# Shaping a minibinder against a CheX-like domain

The target was a chemotaxis phosphatase CheX-like domain-containing protein from Pirellulaceae, and the sequence used may be one domain of it. The site comprised strands and adjoining loops, where glycines and serines lay among hydrophobic and charged side chains.

Target sequence: MSRPAIEVIDEEFSNAISELFDFYCDSEIQPKIMTRRESAELLHCEADACCTNKEMVTSSIGICGSGLRCSIGLLTHAQTISKLCQGSAQCPTDWAGELANQLAGRFKNRIAAYDVSCQMGLPVSVRGLQLGFTTGCDQQTIQAVRLDFGVVIVLLHVNVDPALSWEHHPDLVSADEGSLHFF

Starting minibinder, 66 residues: MLEQKIKAKITQEGDKLKAKIIEVWEDEDGETFYHTITMIFNAEDPKAKEILKDLKEKADEVEYER

Structure prediction before any mutation:
Amino acid sequence: MSRPAIEVIDEEFSNAISELFDFYCDSEIQPKIMTRRESAELLHCEADACCTNKEMVTSSIGICGSGLRCSIGLLTHAQTISKLCQGSAQCPTDWAGELANQLAGRFKNRIAAYDVSCQMGLPVSVRGLQLGFTTGCDQQTIQAVRLDFGVVIVLLHVNVDPALSWEHHPDLVSADEGSLHFF
Amino acid sequence: MLEQKIKAKITQEGDKLKAKIIEVWEDEDGETFYHTITMIFNAEDPKAKEILKDLKEKADEVEYER
Repeated sequence: MSRPAIEVIDEEFSNAISELFDFYCDSEIQPKIMTRRESAELLHCEADACCTNKEMVTSSIGICGSGLRCSIGLLTHAQTISKLCQGSAQCPTDWAGELANQLAGRFKNRIAAYDVSCQMGLPVSVRGLQLGFTTGCDQQTIQAVRLDFGVVIVLLHVNVDPALSWEHHPDLVSADEGSLHFF
Repeated sequence: MLEQKIKAKITQEGDKLKAKIIEVWEDEDGETFYHTITMIFNAEDPKAKEILKDLKEKADEVEYER
């Protein structure tokens, strides 16, 4: 049975976020994925009220396939991403790029189960004191992940044919092949 | 083959600089996709020069507007 592609994208993007943050969080830290309404309000607050003294980082990555064009973005404070990705003294933009790449890879692997073939670009990571994220498409999903030491805002912008439908193929298992090569 | 190009448009609005980073992808059928990252920062911030230098190194095209 086929499902609207946009419904699959929304579901599997959320699943990819959960999978990524479960990987990076130790057993004592439960990442809390906020509702989309809460996340939109938080992004607005962070942009307007805040933190002109604190360095922010963003990273974005494009994904293109037959019938699918989207971008995934991450927005967070430099110290938040440094704590999340502890274990080495890396530049926060390098960490942001790595996370964006892993999120995109996990998303790509999940939709591969629907016989969707797509290509990833390279992450583009920048620093700023006040950052915004916009796109040429109207379909945008914002999902914040609350951690003990900060918040990571995740953005998905999607351009798909509204009539496009995908069918789940449980025998298409690409996670082992794809996920190992992206880490 | 996915071809990627990064363009930057930098404008100054009073004390603020706005950098609009446009990522352009072209798929194998010749169809294009865009997304945009917008940065706003104080032009006099010491970090602004460092951030703009990093942007110039990453972007394929840089355009300054007023």

Every structure and every statement about binding here came from computation, with no experiment behind it. Each trial mutated the working design, the best binder up to that point. Initially this was the starting minibinder, which could not be placed reliably on the target.

## The binder's strands and their surroundings

Trial 1 introduced E31R and F33M in the binder's third strand, and predicted affinity stayed about level. Reversing a charge and replacing an aromatic ring with a flexible chain left the binding mode uncertain. Neither mutation was kept.

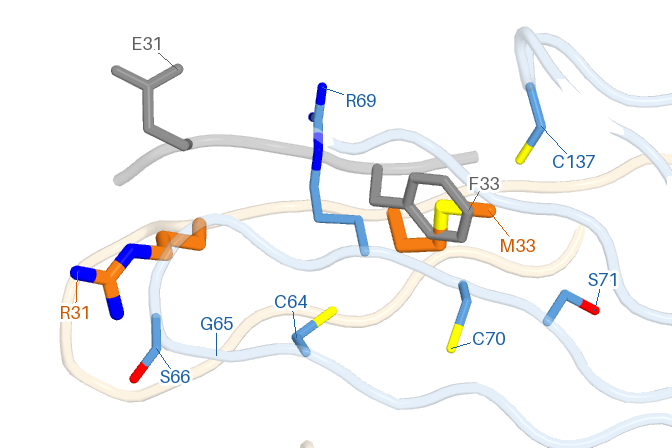
E31R and F33M near target C64, R69 and C70, with old side chains gray, new ones orange and target residues blue. Each close-up shows one of several predicted models, with close polar atoms joined by dashes; only those that persist from model to model count as bonds in the text.

In trial 2, T38I and I40E, further along that strand, were predicted to be tolerated. Binder I38 and E40 formed backbone hydrogen bonds with the backbones of target G132 and Q130, respectively, and I38 rested against target T134. This strand-like pairing brought no clear gain, and the starting design stayed.

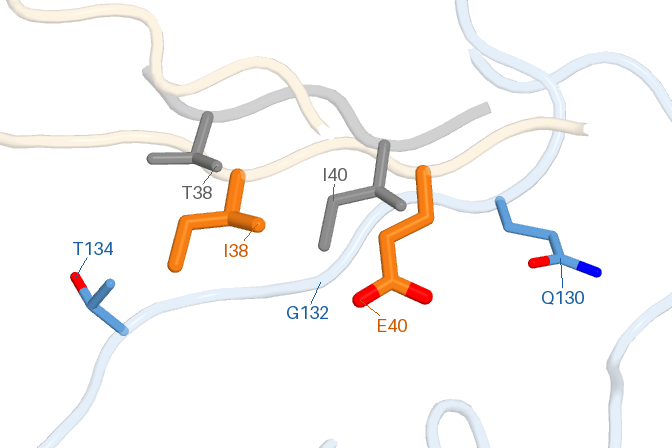
T38I and I40E beside target Q130, G132 and T134.

Trial 3 paired M1E at the binder's N-terminus with E50I in its helix, leaving predicted affinity essentially unchanged. There was still no dependable placement from which to read contacts, and both were dropped.

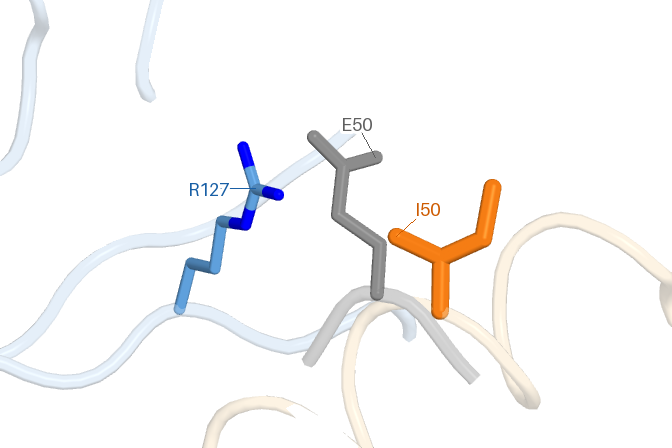
E50I with target R127.

Trial 4 combined Q4D in the first strand, E23K in the second and D45T in a loop, and gave a comparable predicted binder. Redistributing these charges did not settle the binding mode, so the working design stood.

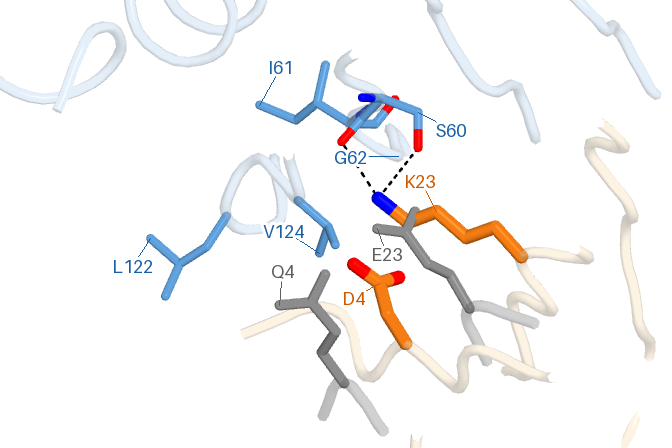
Q4D and E23K near target S60, G62 and V124.

## The binder's sheet near target C64 and S71

With F33R and the helix mutation I51L in trial 5, predicted affinity fell. Neither version had a trustworthy orientation, so contacts could not explain the loss. Both mutations were discarded.

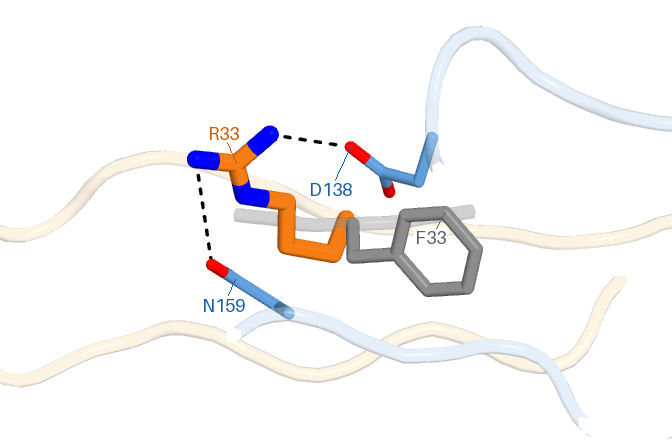
F33R near target D138 and N159, with the old binder laid onto the new pose.

Trial 6 made F33W alone, and predicted affinity rose. Where the phenylalanine had no reliable position, binder W33 lay against target C64, R69 and C70 and hydrogen-bonded to the C70 backbone. The indole's broad face and ring NH plausibly gave the sheet an anchor. This became the working design.

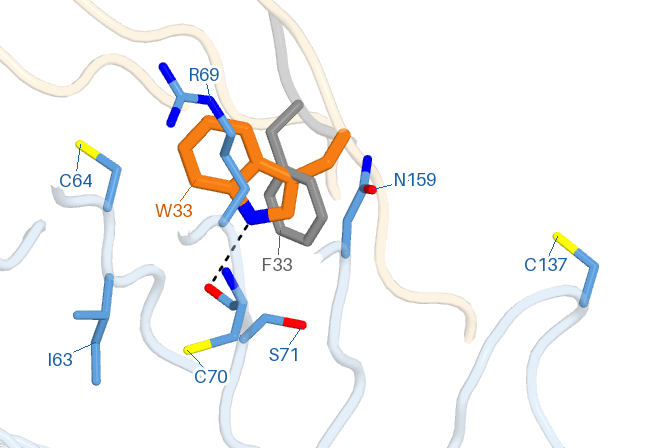
F33W among target C64, R69, C70 and C137.

In trial 7, H35D, I40A and E50D together increased predicted affinity greatly. Binder H35 had touched and hydrogen-bonded to target S71. D35 kept that bond, added others to target T135 and H157, and nestled against target F133 and H157. Elsewhere, binder W25 met target S60, binder W33 reached target C137, and the backbone of binder Y34 bonded to target T135.

The other mutations gave up contacts: binder position 40 lost its backbone pairing with target Q130, and position 50 its salt bridge to target R127. A compact carboxylate among hydrogen-bond donors therefore seemed the likeliest source of the gain, although it was not isolated. All three were carried forward.

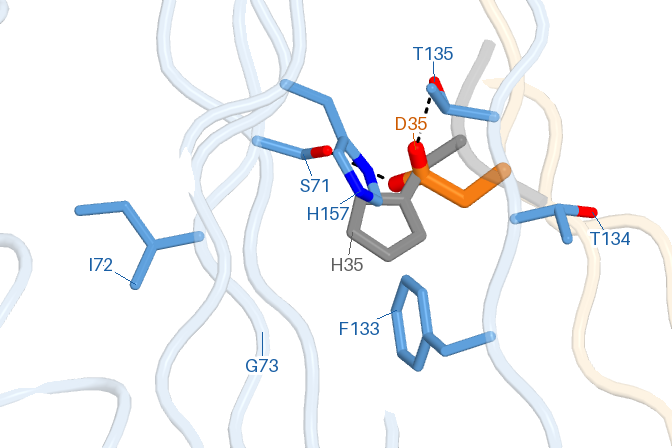
H35D among target S71, F133, T135 and H157.

Trial 8, M1G with W25F in the second strand, produced a better predicted binder. Binder position 1 lost a backbone hydrogen bond to target Q119. The ring at binder position 25, previously spread over target S60, I61 and G62, now sat against G62 and S71. A smaller ring may have fitted this surface better, or glycine may have relaxed the terminus. Both entered the working design.

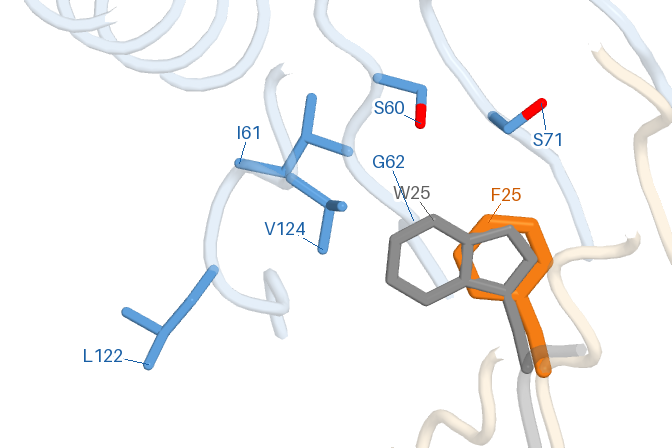
W25F over target S60, I61, G62 and S71.

## The binder's helix and neighboring loop

Predicted affinity decreased in trial 9, which made the loop mutation D45H. Binder D45 had only grazed target L129, whereas histidine leaned on it. Binder D54 gained a salt bridge to target R127, but binder K47 lost its packing against target E55. The added contacts apparently did not pay for the rearrangement, and D45 was retained.

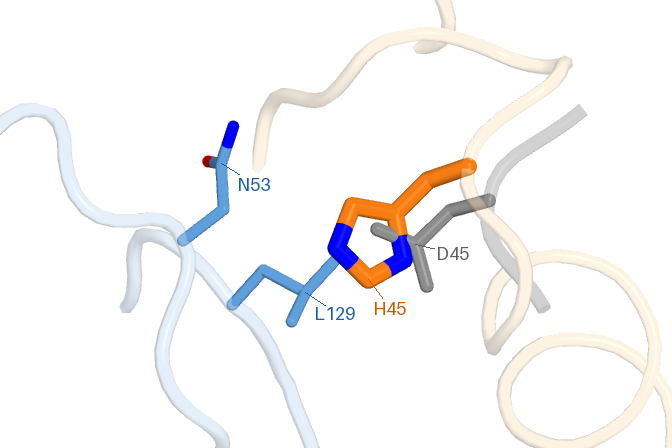
D45H beside target N53 and L129.

I51Y, in trial 10, was predicted to be tolerated. Like isoleucine, the tyrosine covered target R127, G128 and L129, and it added a hydrogen bond to target E55. Binder A40 met target Q130 and binder D54 bridged to target R127, while the packing of binder K47 on target E55 was lost again. These exchanges seemed to cancel, and I51 stayed.

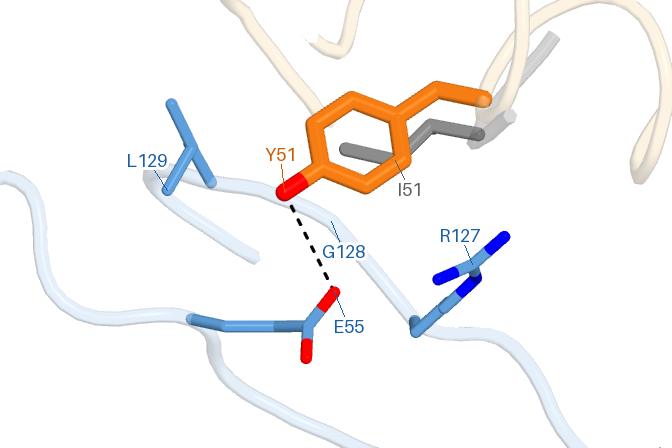
I51Y with target E55, R127, G128 and L129.

Trial 11 combined I51Y, D54H and L55W in the helix and gave a poorer predicted binder. Binder Y51 behaved as before. H54 extended the aspartate's contact with target R127 to target V126, while W55 reached target V126 and L131 from a previously unengaged position. Both hydrogen-bonded to the target R127 backbone.

However, binder K47 lost its packing and salt bridge with target E55, and binder K58 left target S125. Several bulky rings together may have unseated the helix. The set was rejected.

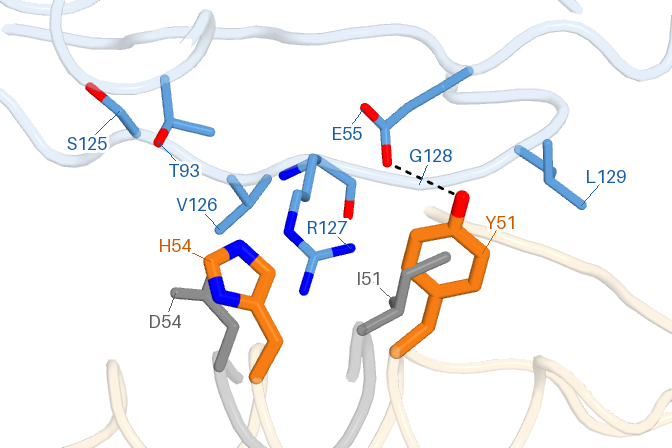
I51Y and D54H near target E55, V126, R127 and L129.

In trial 12, T11K in the first strand accompanied D54H, and predicted affinity fell sharply. Binder H54 again engaged target V126 and R127, and binder D50 gained a salt bridge to R127. Binder K47, I51 and K58 lost packing against target E55, R127 and S125, respectively. Binder position 11 had no lasting contact before or after, so any harm from lysine was presumably indirect, perhaps through the loss of a strand-favoring threonine. Neither mutation was adopted.

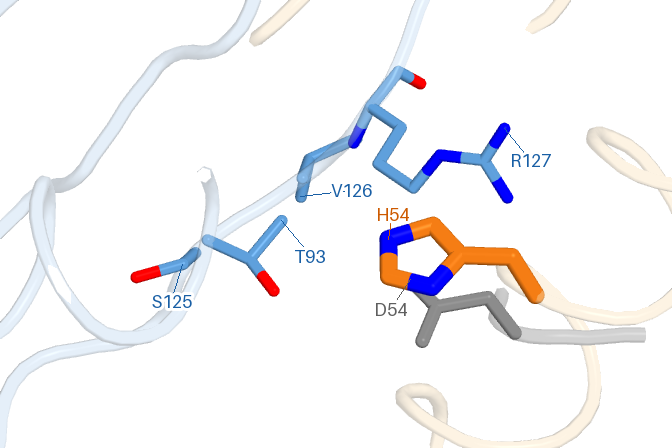
D54H alongside target S125, V126 and R127.

## Across the sheet, loops and helix

Trial 13 made L2Y, D27T and D54K, yielding a much poorer predicted binder. Binder L2 had covered target G62, I63 and C64, but tyrosine lay against target Q119 instead. Binder T27 still touched target C64 but could not replace the aspartate's salt bridge to target R69. Binder K54 lost contact with target R127, possibly through charge repulsion. The binder shifted as a whole, and any of these losses could have contributed. The working design was unchanged.

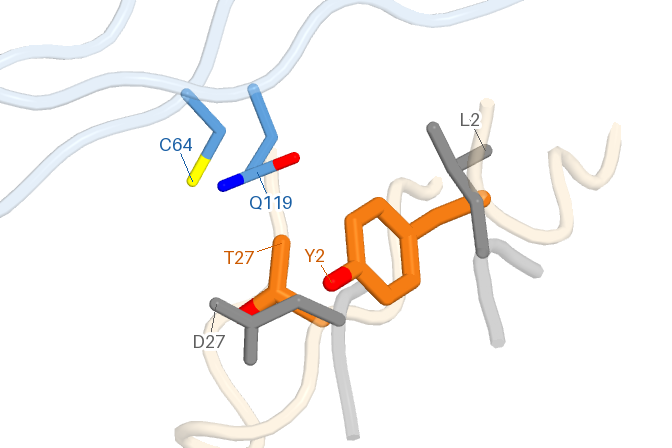
L2Y and D27T near target C64 and Q119, with the old binder laid onto the new pose.

W33Y alone, in trial 14, was predicted to be severely damaging. Tryptophan had contacted target C64, R69, C70 and C137 and bonded to the C70 backbone. Tyrosine held no persistent contact, and the binder moved, separating its L2, F25 and D27 from target G62, S71 and C64, respectively. As with the original phenylalanine, a single ring seemed insufficient to anchor this region. W33 was kept.

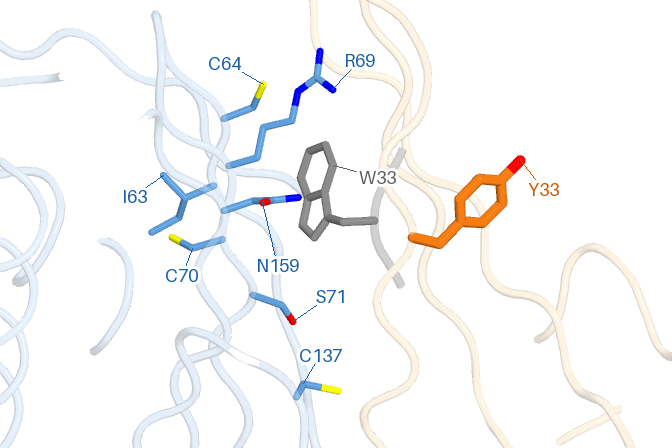
W33Y among target C64, R69, C70 and C137.

Trial 15 joined Y34E and I37V in the third strand with D54H, and predicted affinity increased. Binder position 34 traded its contacts with target T135 and G136 for a backbone hydrogen bond to target H157. The smaller V37 kept target F133 and exchanged target T58 for L131. Binder H54 once more added target V126 and a bond to the R127 backbone.

Elsewhere, binder Q4 engaged target S60 and V124. Binder W33 gained target H157 while giving up C64, C137 and its bond to C70, suggesting that this bond was dispensable. Since H54 had made the same contacts in two poorer designs, the gain could be assigned only to the combination, which became the working design.

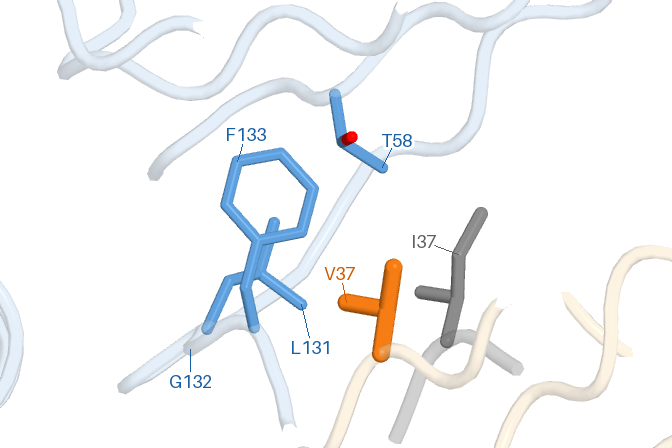
I37V with target T58, L131 and F133.

A steep fall in predicted affinity followed L2R, D29E and T38S in trial 16. Arginine lost the contacts of binder L2 with target G62, I63, C64 and G121. Binder position 29 remained unengaged, and S38 preserved the threonine's hydrogen bonds to target G132. Binder Q4 lost its bond to target S60, and binder E31 and W33 their packing against target R69 and H157, respectively. Putting a charge at a largely nonpolar patch was the likeliest cause, though not tested alone. None was retained.

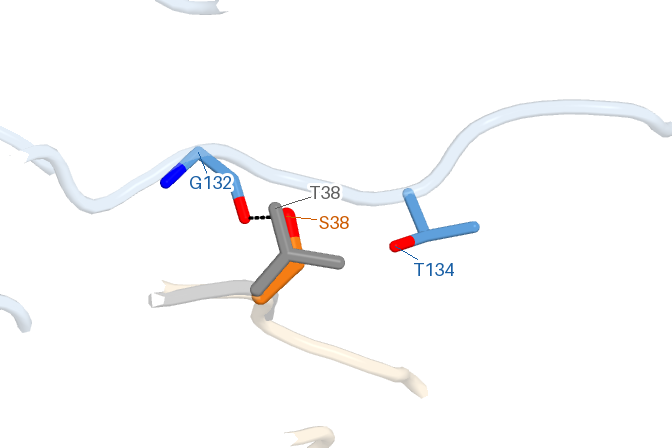
T38S beside target G132 and T134.

Trial 17 made D45H in the updated working design, and predicted affinity held roughly steady. Where aspartate had only brushed target N53 and L129, histidine pressed against both and bonded to the N53 backbone. Binder D50 lost its salt bridge to target R127, perhaps offsetting that gain. The mutation, predicted to be damaging in trial 9, was thus tolerated here, but it was not adopted.

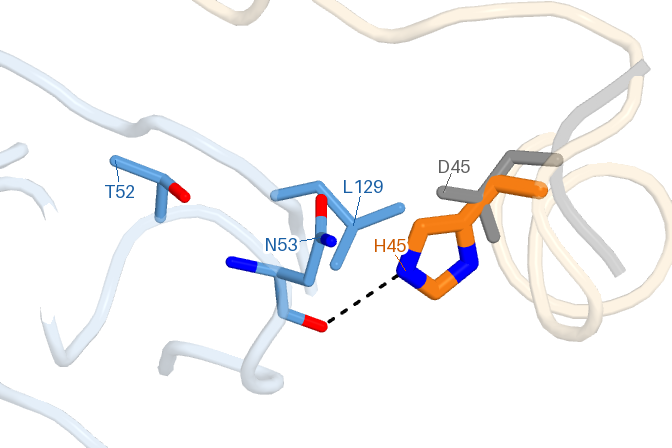
D45H near target T52, N53 and L129.

## The interface as a whole

The best design came from trial 15 and carried M1G, W25F, F33W, Y34E, H35D, I37V, I40A, E50D and D54H. It was a far better predicted binder than the start, with a confidently modelled interface.

Final sequence: GLEQKIKAKITQEGDKLKAKIIEVFEDEDGETWEDTVTMAFNAEDPKAKDILKHLKEKADEVEYER

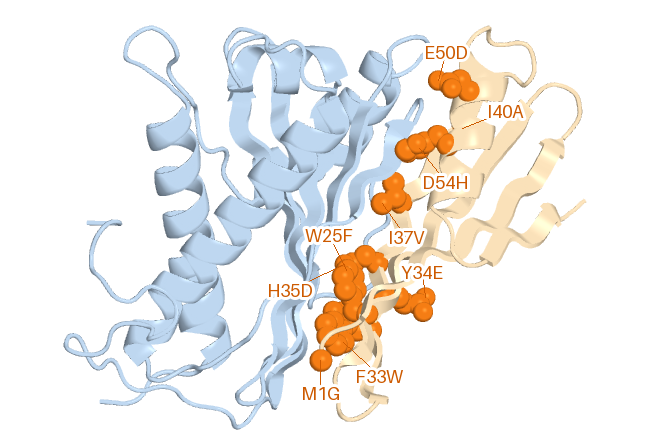
The final complex, with the target pale blue, the binder pale orange and side chains that differ from the start as orange spheres.

The predictions favored a binder sheet anchored by tryptophan at position 33, the preference best supported by single mutations. Grouped mutations pointed to a short hydrogen-bond acceptor at 35, where aspartate finally met target S71, Q140 and H157. They also suggested leucine at binder position 2 and phenylalanine at 25 around target G62, and an acid at 27 opposite target R69. In the best model, binder T36 and T38 paired through their backbones with target T134 and G132, while nonpolar binder V37, M39 and F41 covered target L129, L131 and F133.

On the binder's helix, the favored arrangement placed K47 against target E55, D50 against target R127, and a hydrophobic residue at 51 over target R127 to L129. Histidine at 54 reached target V126, but was predicted to be advantageous only alongside Y34E and I37V.

The predictions argued against a smaller ring at binder position 33. They also disfavored combinations that put tyrosine or arginine at 2, removed the acid at 27, placed lysine at 11 or 54, or crowded the helix with rings. New local contacts often failed to raise predicted affinity when established ones were lost elsewhere.